Tuning a nanobody against a Pelagibacter biotin ligase

The target is biotin--[acetyl-CoA-carboxylase] ligase from an unclassified Candidatus Pelagibacter.

Target sequence: MDTLNINYDKINSTNLEAKNILLAHNVKKAVVTAEEQTSGKGRYGNKWISKKGNLYMSLVFQVKSYYHVKLLQFKILKLLKSVISNLLSEKTQIKVKYPNDILIQNRKVSGILVESINCYSKLYAIVGIGININNSPNTSKWKTIHLNKLLKIKVEPKEIEKKIRNKIKI

Starting nanobody, numbered sequentially along the chain: QVQLAESGGGLVQPGGSLRLSCSASGGSFNSGVSGWYRQAPGKQRELVASILAGRNIITNYADSVKGRFTISRDNVEKRVYLEMNNLKPEDTAVYYCNAALSSKLYWGQGTQVTVSS

Every structure and every effect on binding here is a computed estimate, presumably a reasonable one, and none has been measured.

1. Is a binder with arginine in place of Ser31 and glutamate in place of Arg55 likely to gain or lose affinity? Prediction: likely to lose a great deal compared with the reference, the best design so far, which for now is the starting one. Binder Arg55 forms salt bridges with target Asp9 and Glu35, and the variant has no reliable binding pose. Glutamate would plausibly repel those acids, though the swap at 31 may contribute.

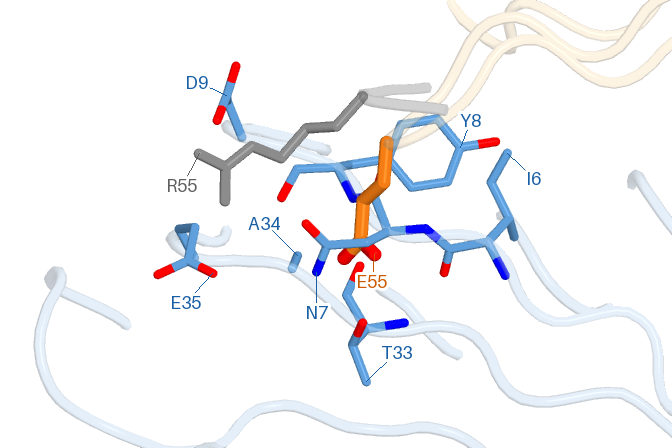
Glutamate in place of Arg55, overlaid on the reference pose near target Asn7, Asp9 and Glu35, with the old side chain gray, the new one orange and target residues blue. These views use one predicted model apiece and draw its polar contacts as dashes; the description keeps to bonds found in a majority of the models.

2. Would leucine in place of Gly54 and isoleucine in place of Asn56 improve on the reference? Prediction: no, a large setback. Binder Asn56 hydrogen-bonds to the backbone of target Asn5 and Asn7, which an isoleucine side chain cannot do. Leucine also adds bulk where glycine grazes target Ile6, Asn7 and Tyr8. Either could explain why the variant cannot be placed with confidence.

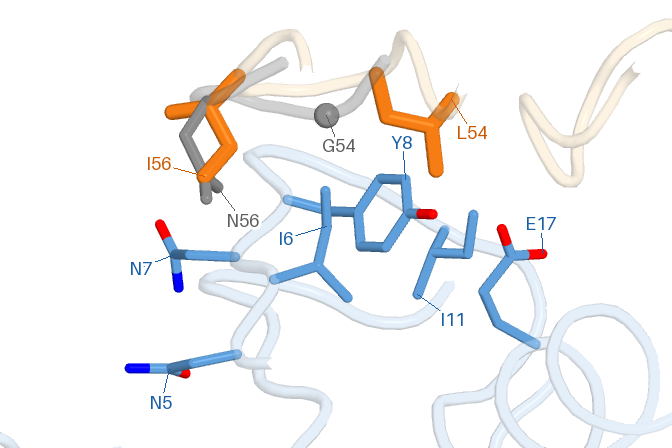
Isoleucine in place of Asn56 and leucine in place of Gly54, overlaid on the reference pose near target Asn5 through Tyr8.

3. What happens to binding with phenylalanine in place of Arg55? Prediction: it gets much weaker. This swap alone leaves no dependable pose. Phenylalanine is large enough to pack but cannot form salt bridges with target Asp9 and Glu35, which suggests that arginine's charged tip matters more than its bulk.

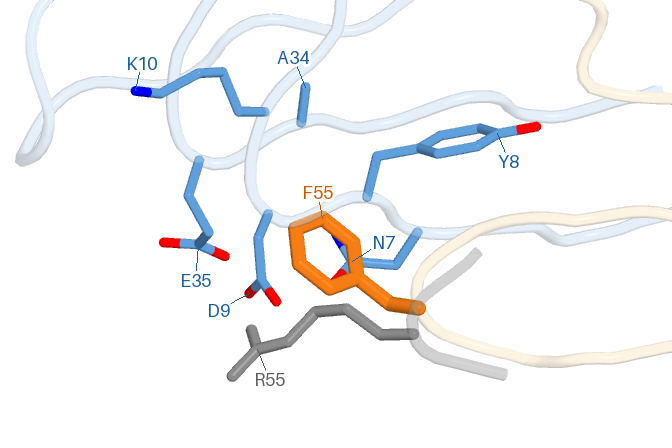
Phenylalanine in place of Arg55, overlaid on the reference pose near target Asp9 and Glu35.

4. Does proline in place of Gly32 hurt binding? Prediction: no, it is essentially unchanged, and the reference stays. The binder's glycine makes a backbone hydrogen bond to target Glu17, whereas proline rests against target Tyr8. The new packing may offset the lost bond.

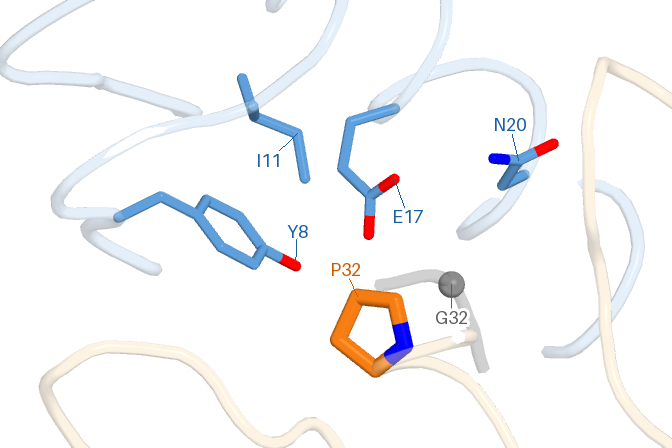
Proline in place of Gly32, near target Tyr8 and Glu17.

5. Is binding lower or higher with isoleucine in place of Ser31, leucine in place of Ile58, tyrosine in place of Ser103 and arginine in place of Lys104? Prediction: essentially the same, so none is kept. Binder Leu58 preserves the contact with target Leu4 and Ile6. Binder Tyr103 retains the backbone bond to target Asn20 and adds packing against target Lys19, Leu23 and Ile117. However, binder Gly32 loses its bond to target Glu17, so gains and losses may cancel.

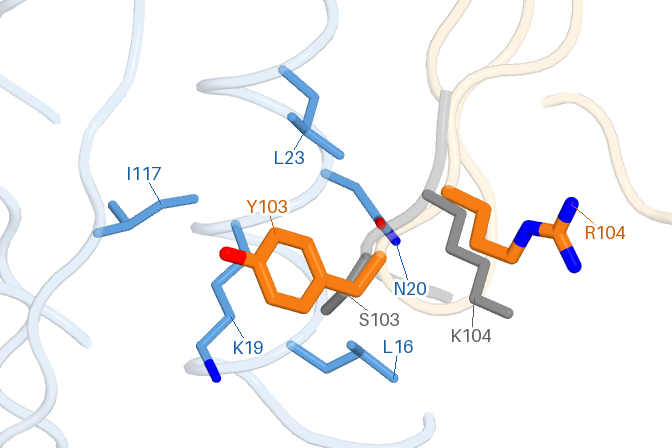
Tyrosine in place of Ser103 and arginine in place of Lys104, near target Lys19, Asn20, Leu23 and Ile117.

6. Do leucine in place of Gly54 and serine in place of Arg55 help or hurt binding? Prediction: they hurt badly. No convincing pose emerges. Serine is short and uncharged, so it cannot replace the salt bridges to target Asp9 and Glu35, and leucine may also crowd the neighbouring target strand.

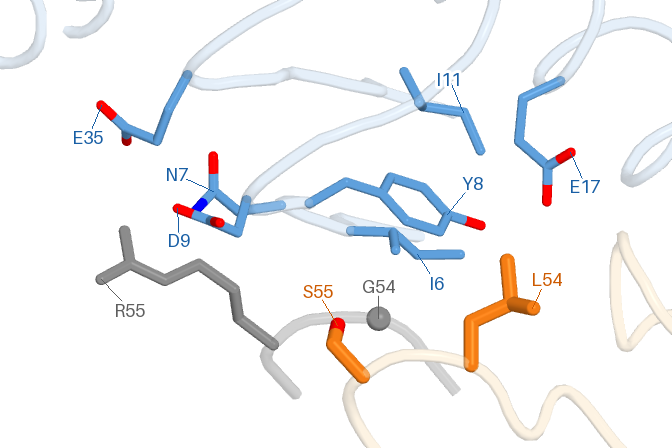
Serine in place of Arg55 and leucine in place of Gly54, near target Tyr8, Asp9 and Glu35.

7. Is affinity likely to rise or fall with glutamate in place of Gly54, lysine in place of Arg55, asparagine in place of Ser103 and isoleucine in place of Leu105? Prediction: likely to fall sharply. The pose becomes uncertain even though binder position 55 stays positive. Lysine may bridge two acids less well than arginine's broad tip does, but any of the other swaps could be responsible.

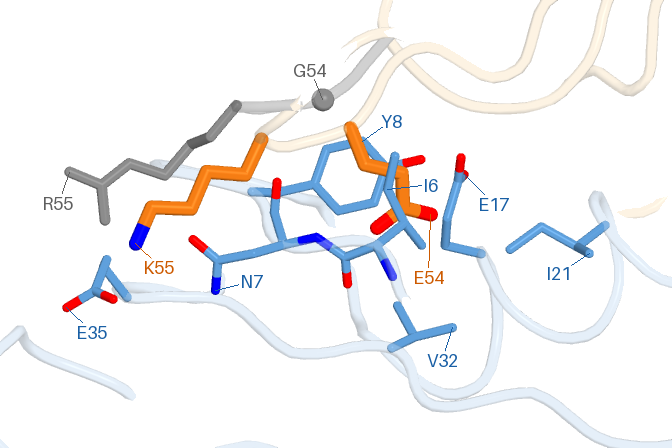
Lysine in place of Arg55 and glutamate in place of Gly54, overlaid on the reference pose near target Tyr8, Glu17 and Glu35.

8. Would serine in place of Leu52 improve on the reference? Prediction: no, a major setback. Binder Leu52 sits against a hydrophobic patch formed by target Leu4, Ile6 and Ile21. A small polar serine probably leaves that patch poorly covered, and this swap alone is enough to lose a reliable pose.

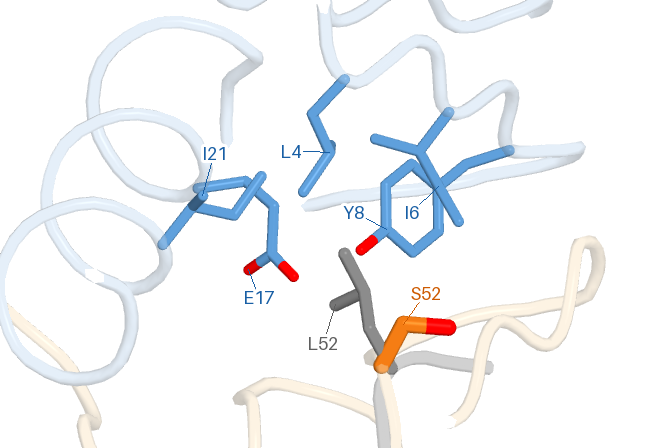
Serine in place of Leu52, overlaid on the reference pose near target Leu4, Ile6 and Ile21.

9. What happens to binding with lysine in place of Ser31, tyrosine in place of Leu52, isoleucine in place of Gly54 and proline in place of Ala100? Prediction: it gets far weaker. The binder has no clear placement. Tyrosine and isoleucine may be too bulky beside target Ile6, and proline may distort the binder's CDR3 loop where alanine meets target Asn20. These effects cannot be separated.

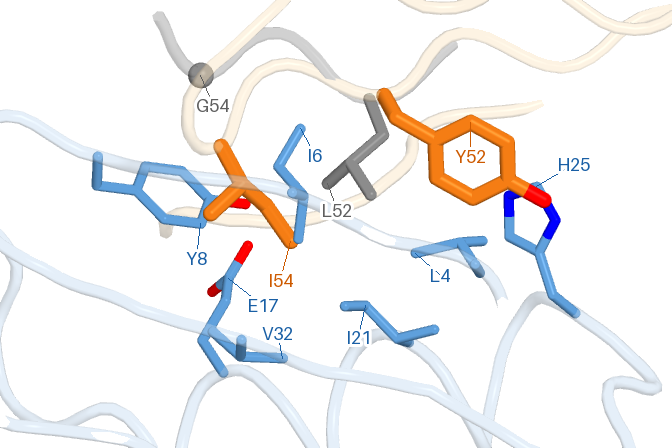
Tyrosine in place of Leu52 and isoleucine in place of Gly54, overlaid on the reference pose near target Ile6, Tyr8 and Ile21.

10. Does threonine in place of Ser50 hurt binding? Prediction: no, it is essentially unchanged, and serine stays. A hydrogen bond to target His25 gives way to packing against the same residue, while binder Ser31 gains contact with target Ile11. That hydrogen bond therefore seems dispensable.

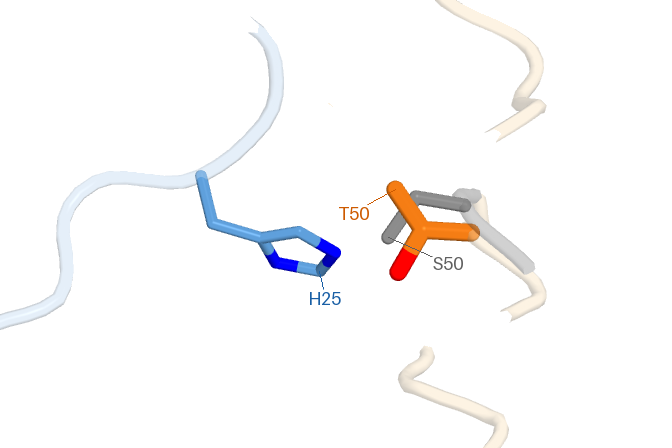
Threonine in place of Ser50, beside target His25.

11. Is binding lower or higher with aspartate in place of Ser31 and phenylalanine in place of Ala100? Prediction: much lower. No trustworthy pose remains. Binder Ala100 lies against target Asn20, where a large ring may not fit, and aspartate would bring a negative charge near target Glu17. Either could do the damage.

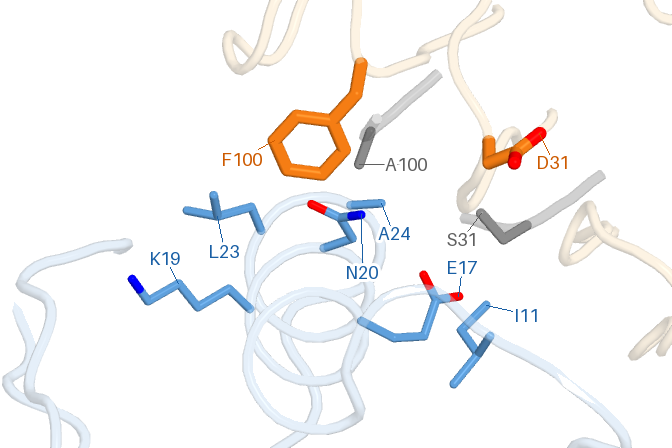
Phenylalanine in place of Ala100 and aspartate in place of Ser31, near target Glu17, Asn20 and Ala24.

12. Does phenylalanine in place of Leu101 help or hurt binding? Prediction: it helps, and this variant becomes the reference. Binder Leu101 only brushes target Asn20, and phenylalanine makes no consistent target contact, so the contacts do not explain the gain. An effect on the shape of CDR3 is one possibility.

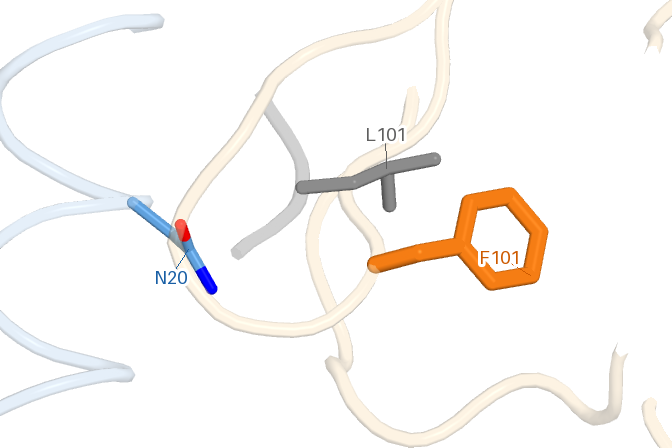
Phenylalanine in place of Leu101, with target Asn20.

13. Is the binder likely to gain or lose affinity with leucine in place of Ser31, lysine in place of Ser50, leucine in place of Ala100 and asparagine in place of Ser102? Prediction: likely to lose heavily. In the current reference, binder Ser31 hydrogen-bonds to target Glu17 and Asn20. That asparagine also touches binder Ala100 and bonds to the backbone of binder Ser102. Removing a hydroxyl and adding bulk could disrupt this cluster, though the variant's pose is too uncertain to tell.

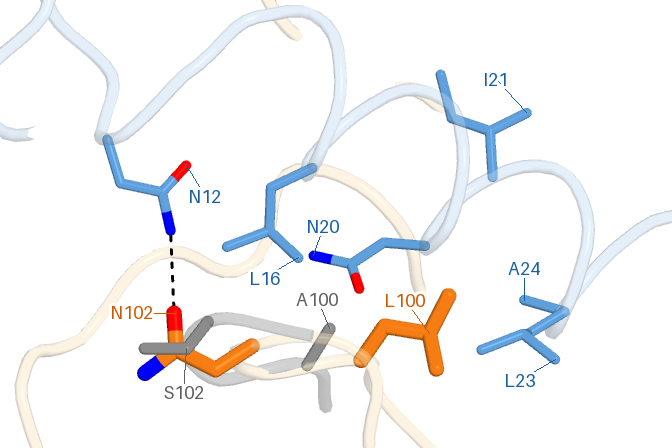
Leucine in place of Ala100 and asparagine in place of Ser102, near target Leu16, Asn20 and Ala24.

14. Would phenylalanine in place of Val33, methionine in place of Gly54, aspartate in place of Ala100 and leucine in place of Ser103 improve on the reference? Prediction: no, a severe setback. Binder Val33 fits against target Asn20 and Ile21, with binder Ala100 also touching the asparagine. Larger or charged groups may prevent this close approach to the helix, but with several swaps and no credible pose, the cause remains open.

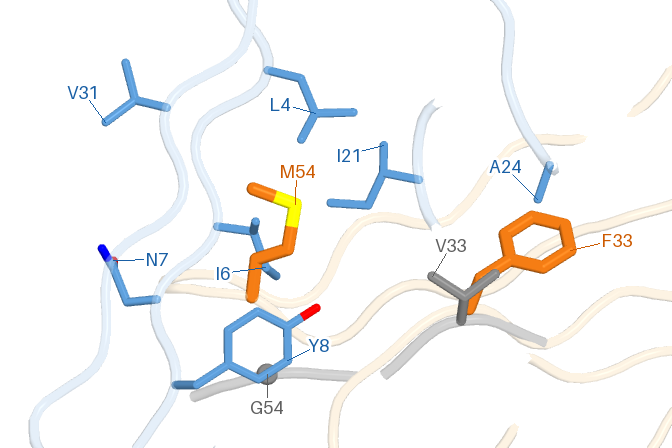
Phenylalanine in place of Val33 and methionine in place of Gly54, overlaid on the reference pose near target Ile6, Tyr8 and Ile21.

15. What happens to binding with asparagine in place of Gly32 and arginine in place of Lys104? Prediction: it improves, and both swaps join Phe101 in the reference. Binder Asn32 trades the backbone bond to target Glu17 for packing against target Tyr8, while binder Arg104 only skims target Asn20 and Leu23. Elsewhere, binder Ser50 settles against target His25, binder Ser31 loses its hydrogen bonds, and binder Arg55 stops packing against target Tyr8. Proline at 32 also reaches that tyrosine without a gain, so this contact alone is an incomplete explanation, and neither swap can take sole credit.

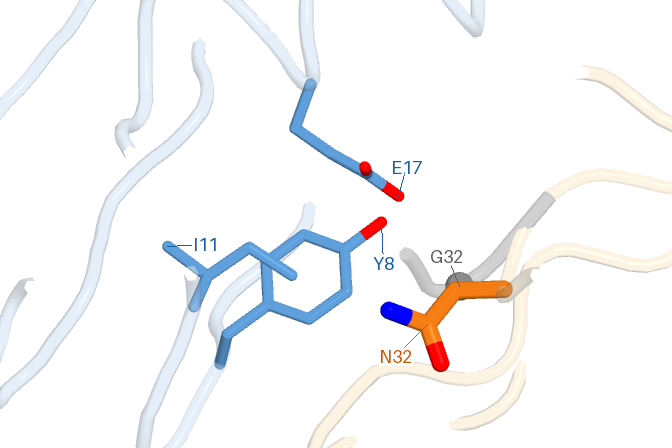
Asparagine in place of Gly32, near target Tyr8, Ile11 and Glu17.

16. Does leucine in place of Phe101 hurt binding? Prediction: no, it is essentially unchanged, and the reference keeps phenylalanine. Both side chains make only glancing contact with target Asn20. The advantage of phenylalanine in trial 12 apparently depends on the surrounding sequence.

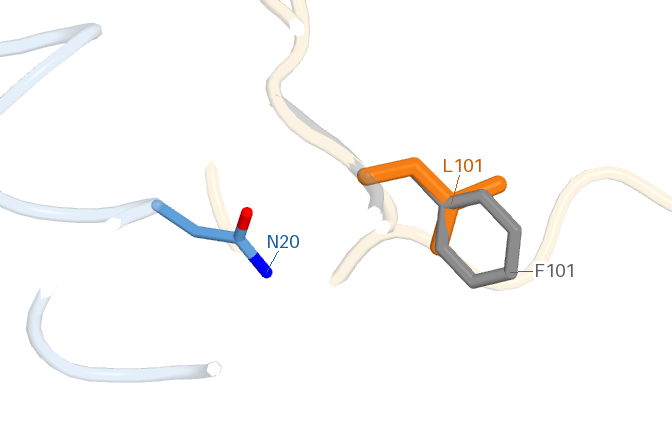
Leucine in place of Phe101, with target Asn20.

17. Is binding lower or higher with isoleucine in place of Leu52, alanine in place of Gly54, glycine in place of Ser102 and alanine in place of Ser103? Prediction: higher, and all four enter the reference. Binder Ile52 meets target Ile6, Ile21 and His25, where leucine meets target Leu4 and Ile6. Binder Ala54 rests on target Tyr8, whose backbone gains a hydrogen bond from binder Arg55. The backbones of binder Gly102 and Ala103 both bond to target Asn20, and the alanine also touches target Lys19. Packing is lost between binder Ser50 and target His25, and between binder Ile58 and target Leu4. Together these modest changes may seat both loops better, though none is tested alone.

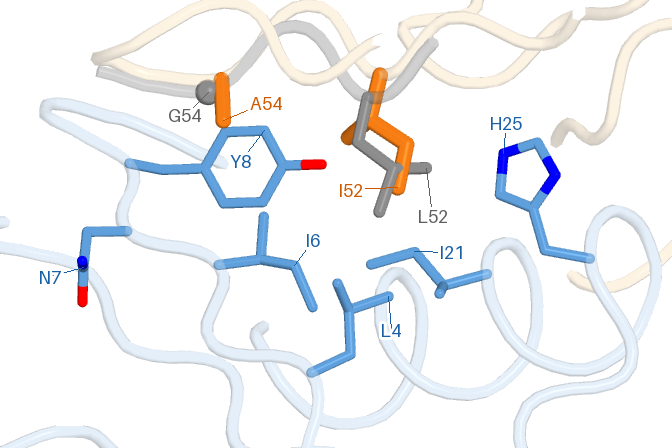
Isoleucine in place of Leu52 and alanine in place of Gly54, near target Ile6, Tyr8, Ile21 and His25.

18. Do threonine in place of Ser28, methionine in place of Ser34, glutamate in place of Asn56 and leucine in place of Phe101 help or hurt binding? Prediction: neither, so the reference stands. These binder positions touch the target lightly at most, before and after, which probably explains the tolerance. Binder Ser50 gains a hydrogen bond to target His25, while binder Arg55 loses its packing against target Asp9.

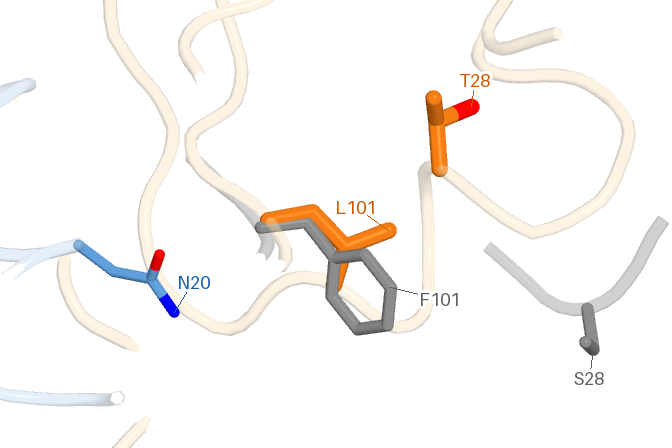
Leucine in place of Phe101 and threonine in place of Ser28, with target Asn20.

The best design is the one from trial 17, predicted to be far better than the start. Its new residues are Asn32, Ile52, Ala54, Phe101, Gly102, Ala103 and Arg104, and its interface is modelled with confidence.

Final sequence: QVQLAESGGGLVQPGGSLRLSCSASGGSFNSNVSGWYRQAPGKQRELVASIIAARNIITNYADSVKGRFTISRDNVEKRVYLEMNNLKPEDTAVYYCNAAFGARLYWGQGTQVTVSS

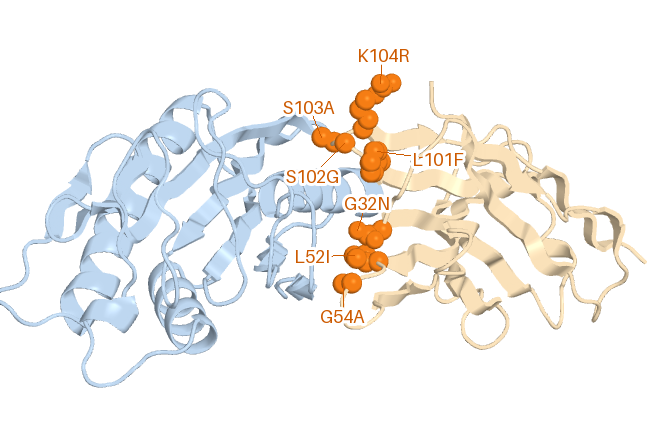
The whole final complex, with the target pale blue, the binder pale orange and side chains that differ from the start as orange spheres.

What does this target want from a binder? The predictions most clearly favor two features of the CDR2 loop: arginine at 55, pairing with target Asp9 and Glu35 while its backbone bonds to that of target Asn7, and a branched hydrophobic residue at 52, covering the patch around target Ile6 and Ile21. Binder Val33 and Ile58 extend that cover, and binder Asn32 and Ala54 lie against target Tyr8.

Along the target helix, the predictions favor a compact fit. Binder Ala100 touches target Asn20, and the backbone at binder positions 102 and 103 hydrogen-bonds to it, although 103 also accepts tyrosine. Binder Leu105 covers target Leu23 and Ala24, and the binder's framework Tyr37 bonds to the backbone of that alanine.

The predictions argue against replacing binder Arg55 or putting a small polar residue at 52. Anything larger than alanine at binder position 54 or 100 also looks risky, though those swaps always come with others. Extra contacts do not guarantee better predicted binding, and a gain at a peripheral position such as 101 is worth rechecking once the rest of the binder changes.